Substitutions in a nanobody against a Photorhabdus protein

The starting design was a 118-residue nanobody (VHH) that the model could not place on its target with any confidence. The target was a protein, or possibly one domain of a protein, encoded in genome segment 2/17 of Photorhabdus luminescens subsp. laumondii TTO1.

Target sequence: MKHESIQLAREEVNAIIKLILYIKFECEDPGTLIYSSSPLINSALEKMLNMYGYKDDWDKVFSKFLEADKNFVIKRVEYLEKHENSPLDEGIKQQILSNHAYPYKW

Starting binder sequence: EVKLVESGGGLVQPGGSLRLSCAASGFNVGARPMGWYRQTPGKQRDLVADIELFGDTNYGDSVKGRFTISRDNTKNTVYLQMNSLKPEDTAVYYCAALNFATNKPVYWGQGTQVTVSS

Here is the predicted structure of the unmutated complex.
């Protein structure tokens, strides 16, 4: 992967982080699942959380999985299974759940 | 189970100071925007202050410069430092966990009374 750099204001980074967290944990549009479970979006999110000067331990901030967020993630993935009329392979399902839950640990 | 518990309210003279605390359980206070609201009898709950996921703050016009919202992630607690209190600050103060996109409350505490005597 080639690395590029751009300058972003703190407020722009904050807005992007809030957008990603909204998509993962509050946006009910099933079309957003591809983004909420994206490893590339998660990679960018990780970099922004560390760069943004989240000086406290961001692992600690997200170490306790908020029940509402956890239930939302589960409902989103189960909605996908329902519309495909078959269960996902369990390994694939756990990978999707884990990616969707990030920055929480699944 | 999400729970927000306010404390630190009480009776104070005009010009005095109080520090309110909001202890959260069932979630991390750093994982959502958080806010303080207040309500006087017969009125709607008004925004006093909020703190964004990453520390940026916003204040109601009537409290700017006098009140400070802060967060201690190690104690899972949000604070409201209230200085230069006025009788018009008398209200029930509520802690709230906020929606990521709208910053509107989704969970409330039970409230703590602040009374500024004239």
């Amino acid at each position: 992967m080639k690395h590029e750099s751009i300058q972003l204001a703190r407020e722009e980074v904050n807005a992007i982080i809030k957008l990603i967290l909204y998509i993962k944990f509050e946006c009910e549009d099933p079309g957003t699942l591809i983004y909420s479970s994206s490893p590339l979006i998660n990679s960018a999110l990780e970099k922004m959380l560390n760069m943004y000067g989240y000086k406290d331990d961001w692992d600690k901030v997200f170490s306790k999985f908020l029940e509402a967020d956890k239930n939302f993630v589960i409902k989103r993935v189960e909605y996908l299974e329902k519309h495909e009329n078959s269960p996902l392979d369990e390994g694939i399902k756990q990978q999707i759940l884990s990616n969707h839950a990030y920055p929480y640990k699944w | 189970e999400v729970k927000l518990v306010e404390s630190g309210g009480g009776l104070v003279q005009p010009g005095g100071s109080l520090r309110l605390s909001c202890a959260a359980s069932g979630f991390n206070v750093g994982a959502r925007p958080m806010g303080w609201y207040r309500q006087t009898p017969g009125k709607q709950r008004d925004l006093v202050a909020d703190i964004e996921l990453f520390g940026d703050t916003n204040y109601g016009d009537s409290v700017k410069g006098r009140f400070t919202i802060s967060r201690d992630n190690t104690k899972n607690t949000v604070y409201l430092q209230m200085n230069s209190l006025k009788p018009e600050d008398t209200a029930v103060y509520y802690c709230a966990a906020l929606n990521f996109a709208t910053n509107k409350p989704v969970y409330w505490g039970q409230g703590t009374q602040v009374t500024v005597s004239s």

All structures and outcomes were inferred from a model's predictions, and none was measured. Residues are numbered sequentially along each chain, not by an antibody scheme, and every substitution was made in the binder.

The first mutant carried R32N in CDR1, exchanging a long, positive side chain for a short amide. R32N made predicted binding weaker. Neither form had a reliable placement, so no contacts could explain the result, and the starting design remained the running best.

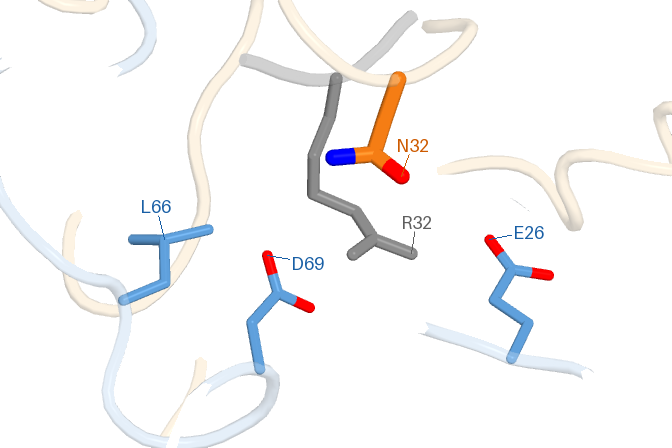
R32N near target E26, L66 and D69, with the old side chain in gray, the new one in orange and target residues in blue. The close-ups each come from a single predicted structure, whose polar contacts are dashed; the discussion ignores those that don't recur across predictions.

F54P replaced an aromatic CDR2 residue, whose partners were unknown, with proline. The F54P variant lost predicted affinity and was dropped. Its position on the target was also uncertain. Proline may have restricted the loop unfavorably.

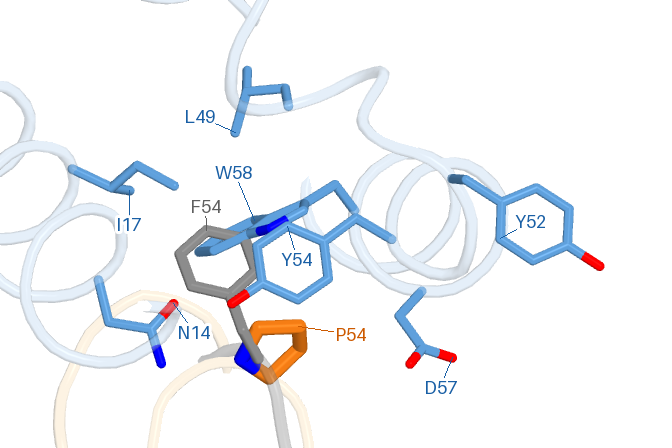
F54P with target residues including N14, I17, Y52 and W58.

D56N removed a negative charge from CDR2 while keeping nearly the same shape. From what the model said, D56N likely diminished binding, so D56 stayed. The charge may have mattered, although neither complex was dependable enough to identify a partner.

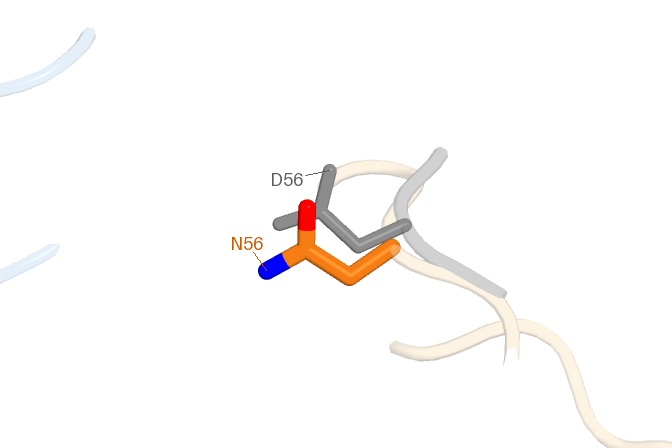
D56N, with the old binder overlaid on the new pose and no target residue near enough to draw.

F27N put a small polar group in place of a hydrophobic ring in CDR1. Against the target, the F27N form was predicted to perform worse than the running best, and F27 was retained. The binding mode remained unresolved, which left the cause open.

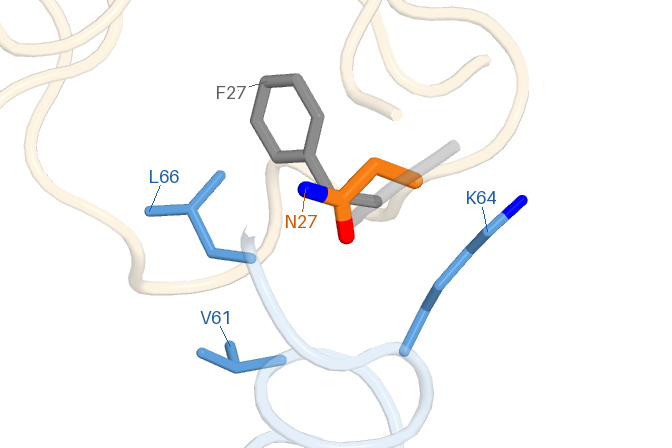
F27N near target V61, K64 and L66, with the old binder overlaid on the new pose.

R32Q neutralized the CDR1 arginine with a longer amide than asparagine. With R32Q installed, the nanobody was expected to prove an inferior binder, and the substitution was discarded. There were again no trustworthy contacts, but the loss with both amides suggested that arginine's charge or reach was useful.

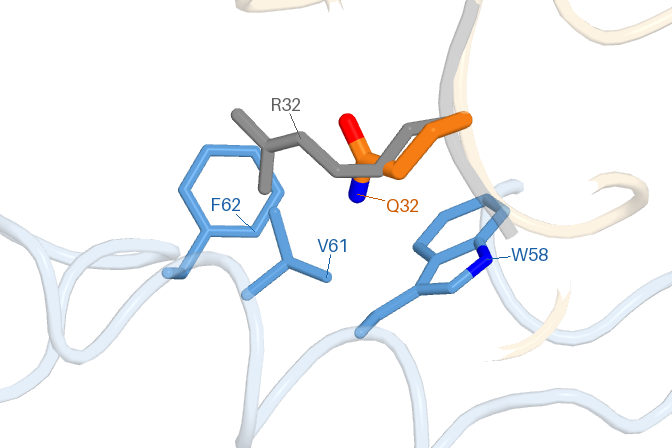
R32Q near target W58, V61 and F62, with the old binder overlaid on the new pose.

N99Y replaced a small CDR3 amide, which had no assignable contacts, with an aromatic ring. Relative to the running best, N99Y seemed in the model to favor complex formation strongly, and it was carried forward. Y99 rested against target E26 in a complex that was now defined. The broad ring may have helped seat CDR3 on that helix, though this contact alone hardly explained so large a gain.

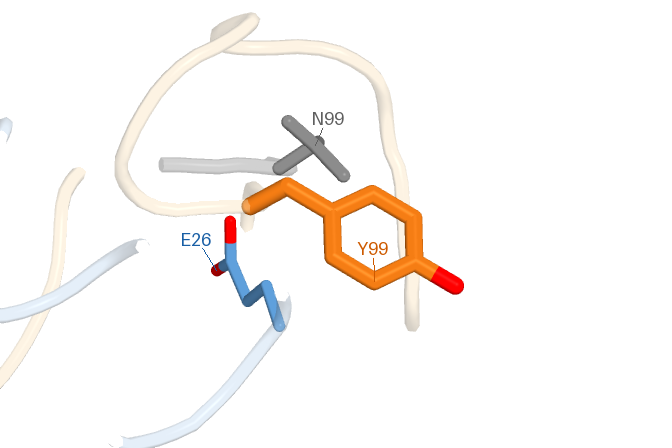
N99Y beside target E26.

F54N changed a CDR2 residue that, in the running best, lay against target N14, I17, L49, Y52 and W58 and made a backbone hydrogen bond to target R10. F54N made predicted binding stronger and was kept. N54 preserved the bond to target R10 and the packing on target Y52, and it hydrogen-bonded to target N14. Binder N103 also gained a hydrogen bond to target K18. This partly polar site probably suited an amide, which can form side-chain hydrogen bonds that neither phenylalanine nor proline can.

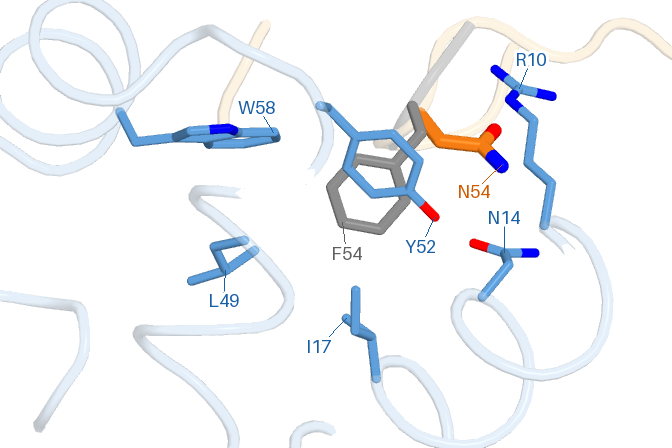
F54N with target R10, N14, I17, L49, Y52 and W58.

G26M added a flexible hydrophobic side chain to CDR1, where glycine only grazed target F65. The G26M variant kept about the same predicted affinity and was not adopted. M26 merely brushed the target loop at K64, F65 and L66, apparently burying too little surface to matter.

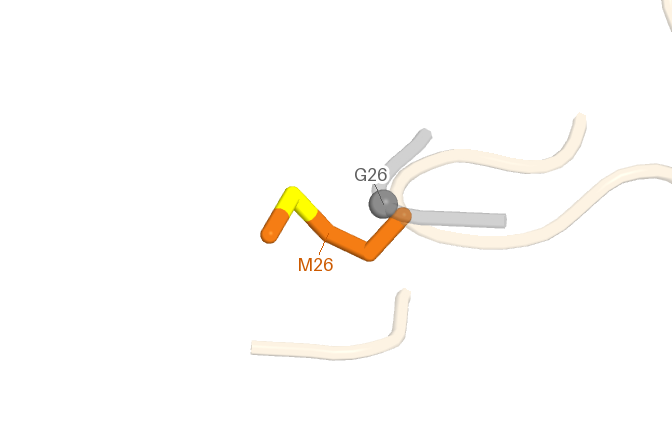
G26M, with no target residue near enough to draw.

A31N enlarged a CDR1 alanine that sat against target V61 and F62. According to the model, A31N likely diminished binding, so alanine stayed. N31 kept those contacts, reached target Y104 and hydrogen-bonded to the backbone of target V61 and K64, while binder L53 lost its packing on target W58. The new bonds may not have repaid the cost of stripping water from an amide and disturbing the neighboring fit.

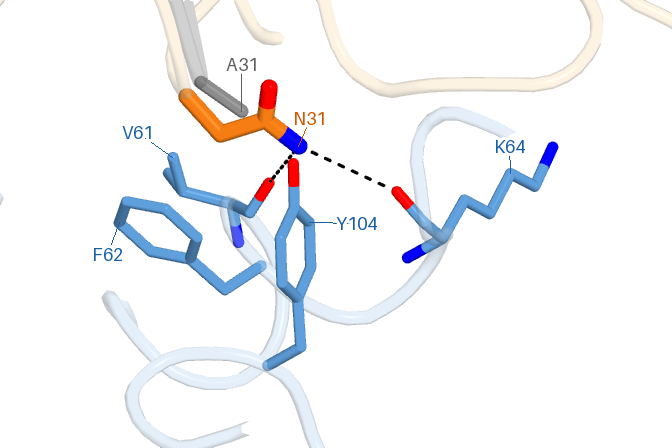
A31N with target V61, F62, K64 and Y104.

A31T placed a branched side chain at the same contact with target V61 and F62. The A31T form was computed to perform worse against the target than the running best and was set aside. The binder shifted, leaving T31 against target K60 and V61. Binder G26 gained a backbone hydrogen bond to target K64, and binder F100 met target V61 and F62, but binder N28 lost its hydrogen bonds to target K60, V61 and S63. Together with A31N, this suggested that the site favored a very small side chain.

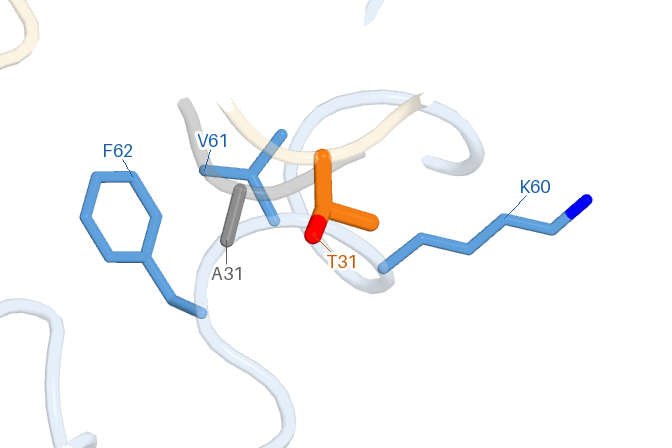
A31T with target K60, V61 and F62.

The next mutant combined E52W in CDR2 with F100Y and V106L in CDR3. Binder E52 had formed a salt bridge with target K18. Binder F100 had packed against target L21, F25 and E26, with backbone hydrogen bonds to target K18 and E26, and binder V106 had no consistent partner. With all three installed, the nanobody was expected to prove a superior binder, and it became the running best.

Binder W52 lay along target K18 and hydrogen-bonded to target Y52. Y100 kept the earlier ring's packing and the backbone bond to target E26, while L106 just reached target L66. Binder D56 gained a hydrogen bond to target N14, whereas the bonds from binder N54 to target R10 and from binder N103 to target K18 disappeared. An indole covering lysine's hydrocarbon stem could plausibly outweigh an exposed salt bridge, but no single substitution could be credited.

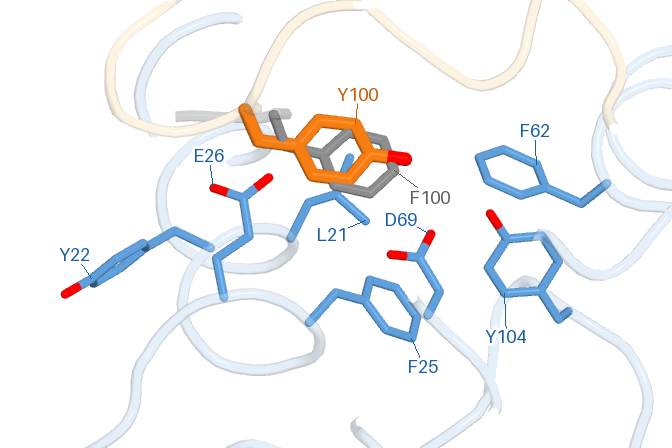
F100Y with target residues including L21, Y22, F25 and E26.

D56R reversed the charge of the CDR2 residue that held a salt bridge to target R10 and a hydrogen bond to target N14. Relative to the running best, D56R seemed to disfavor the modelled complex, and it was dropped. R56 paired with target E11 instead. Binder N54 met target Y54 and binder N73 hydrogen-bonded to target D56, but binder W52 lost its bond to target Y52. Since D56N had also fared worse, a negative charge here was probably preferred.

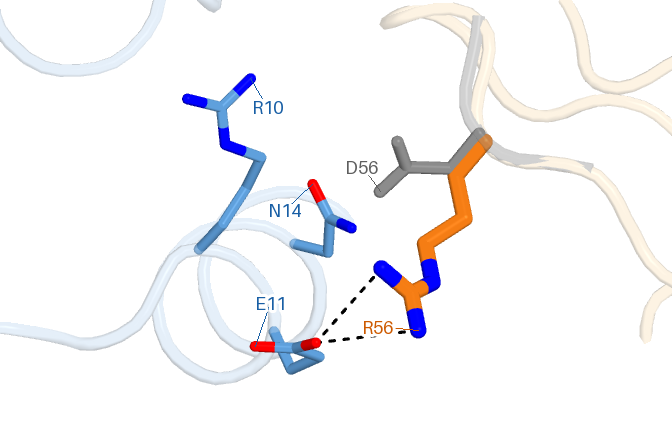
D56R with target R10, E11 and N14.

A31Y in CDR1 was tried together with A101H and Y107F in CDR3. Binder A31 had contacted target V61 and F62, A101 had rested on target Y22 with a backbone hydrogen bond to target E26, and Y107 had leaned on target L66. The combination made predicted binding much weaker and was rejected. H101 and F107 preserved their predecessors' contacts. Y31 pressed against target L21, F62, P103 and Y104, and binder N28 lost its bond to target S63 and its packing on target K64. Crowding at binder position 31 would fit the earlier mutants, although the other substitutions may have contributed.

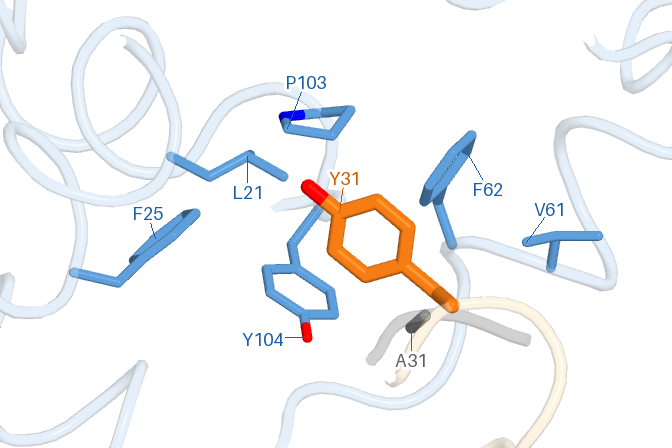
A31Y with target L21, F25, V61, F62, P103 and Y104.

L53M altered a CDR2 leucine in light contact with target L21, W58 and F62. The L53M variant lost predicted affinity, so leucine was retained. M53 packed more fully against target L21 and F62, but binder D56 lost its hydrogen bond to target N14. The longer side chain may have gained its packing at the expense of the rest of the loop.

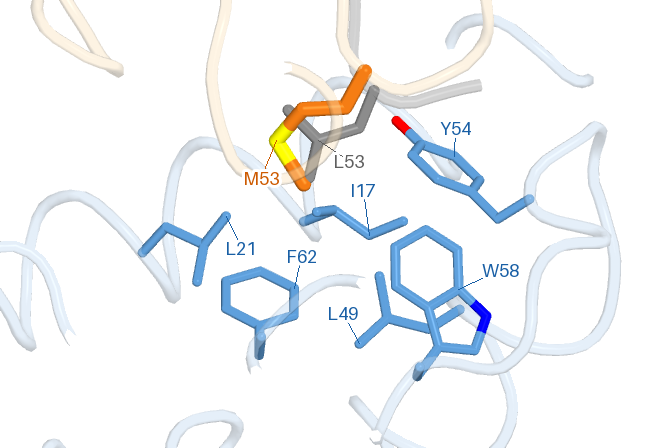
L53M with target residues including L21, W58 and F62.

G26K introduced a positive charge where the CDR1 glycine skimmed target F65 and L66. From what the model said, G26K likely had no appreciable effect on binding, and glycine stayed. K26 made only glancing contact with target K64, F65 and L66. Like methionine, it probably lay at the rim of the interface.

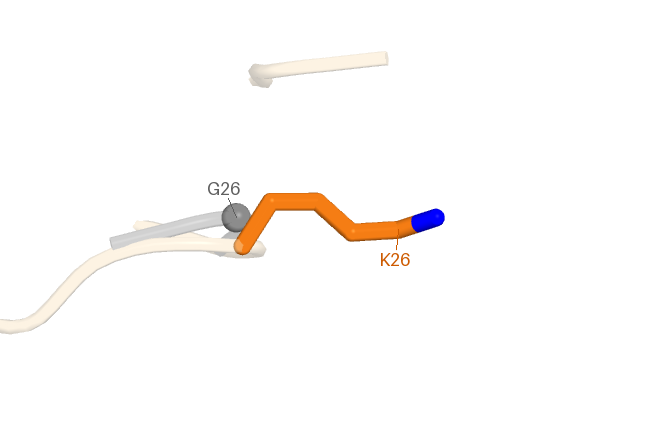
G26K, with no target residue close enough to be shown.

F27D put a carboxylate in place of the CDR1 ring that rested on target L66. Against the target, the F27D form was predicted to perform far worse than the running best and was discarded. The model could no longer settle on a placement. As F27N had also been unfavorable, the hydrophobic ring probably mattered, whether by covering target L66 or by supporting the shape of CDR1.

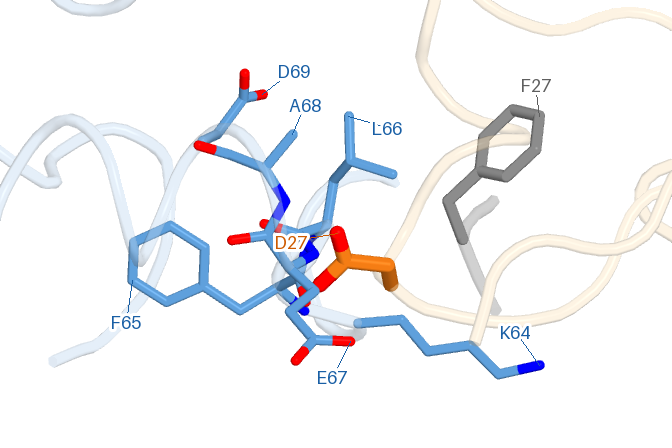
F27D overlaid on the earlier design's pose, with target K64, F65, L66, E67, A68 and D69.

N28W, W52T and Y100M together changed all three CDRs. Binder N28 had hydrogen-bonded to target S63 and the backbone of target K60 and V61, while packing against target V61 and K64. Binder W52 had engaged target K18 and Y52, and binder Y100 had covered target L21, F25 and E26. With these substitutions installed, the nanobody was expected to prove a far inferior binder, and none was kept.

W28 only brushed target K60 and S63, T52 had no lasting contact, and M100 moved onto target W58 and V61 while keeping its backbone bond to target E26. The binder shifted, gaining contacts from its G26 to target K64 and from its T102 to target Y22 and E26. It lost the packing of F27 on target L66 and of A31 on target F62, along with the salt bridge from R32 to target E26. Removing several anchors at once probably caused the decline, but their shares could not be separated.

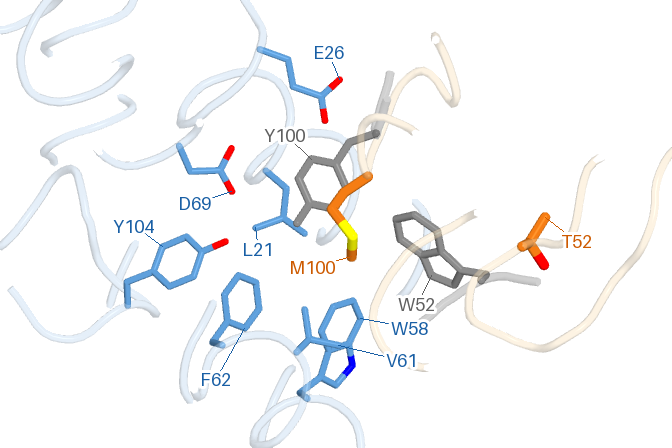
Y100M and W52T with target residues including L21, E26, W58 and V61.

The best design overall carried E52W, F54N, N99Y, F100Y and V106L. It was predicted to bind far better than the starting design, and its interface was modelled with confidence.

Final binder sequence: EVKLVESGGGLVQPGGSLRLSCAASGFNVGARPMGWYRQTPGKQRDLVADIWLNGDTNYGDSVKGRFTISRDNTKNTVYLQMNSLKPEDTAVYYCAALYYATNKPLYWGQGTQVTVSS

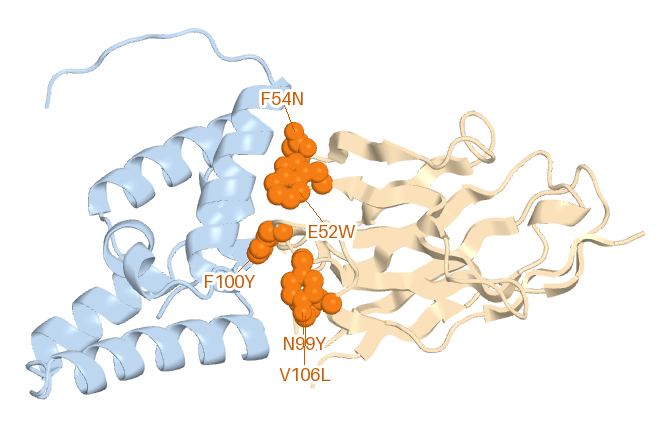
The whole final complex, with the target in pale blue, the binder in pale orange and the side chains that differ from the start as orange spheres.

The predictions favored a binder that engaged this target with all three CDRs. In CDR3, tyrosine at position 99 against target E26 gave the largest gain from a single substitution. Beside it, an aromatic ring at 100 covered target L21, F25 and E26, A101 met target Y22, and Y107 lay on target L66. In CDR2, the favored arrangement was leucine at 53, an amide at 54 for target N14 and an acid at 56 for target R10. Tryptophan at 52 lay along target K18, though it was tested only in combination.

In CDR1, the predictions favored a hydrophobic ring at 27 against target L66, a small alanine at 31 against target V61 and F62, and arginine at 32 pairing with target E26 and D69. Binder N28 tied the loop to target K60, V61 and S63 through hydrogen bonds, while position 26 tolerated larger side chains without benefit. The predictions argued against small polar or acidic residues at binder position 27, added bulk at 31, methionine at 53, proline at 54, and loss of the original charge at 32 or 56. New local contacts often failed to improve predicted binding when established ones were lost elsewhere.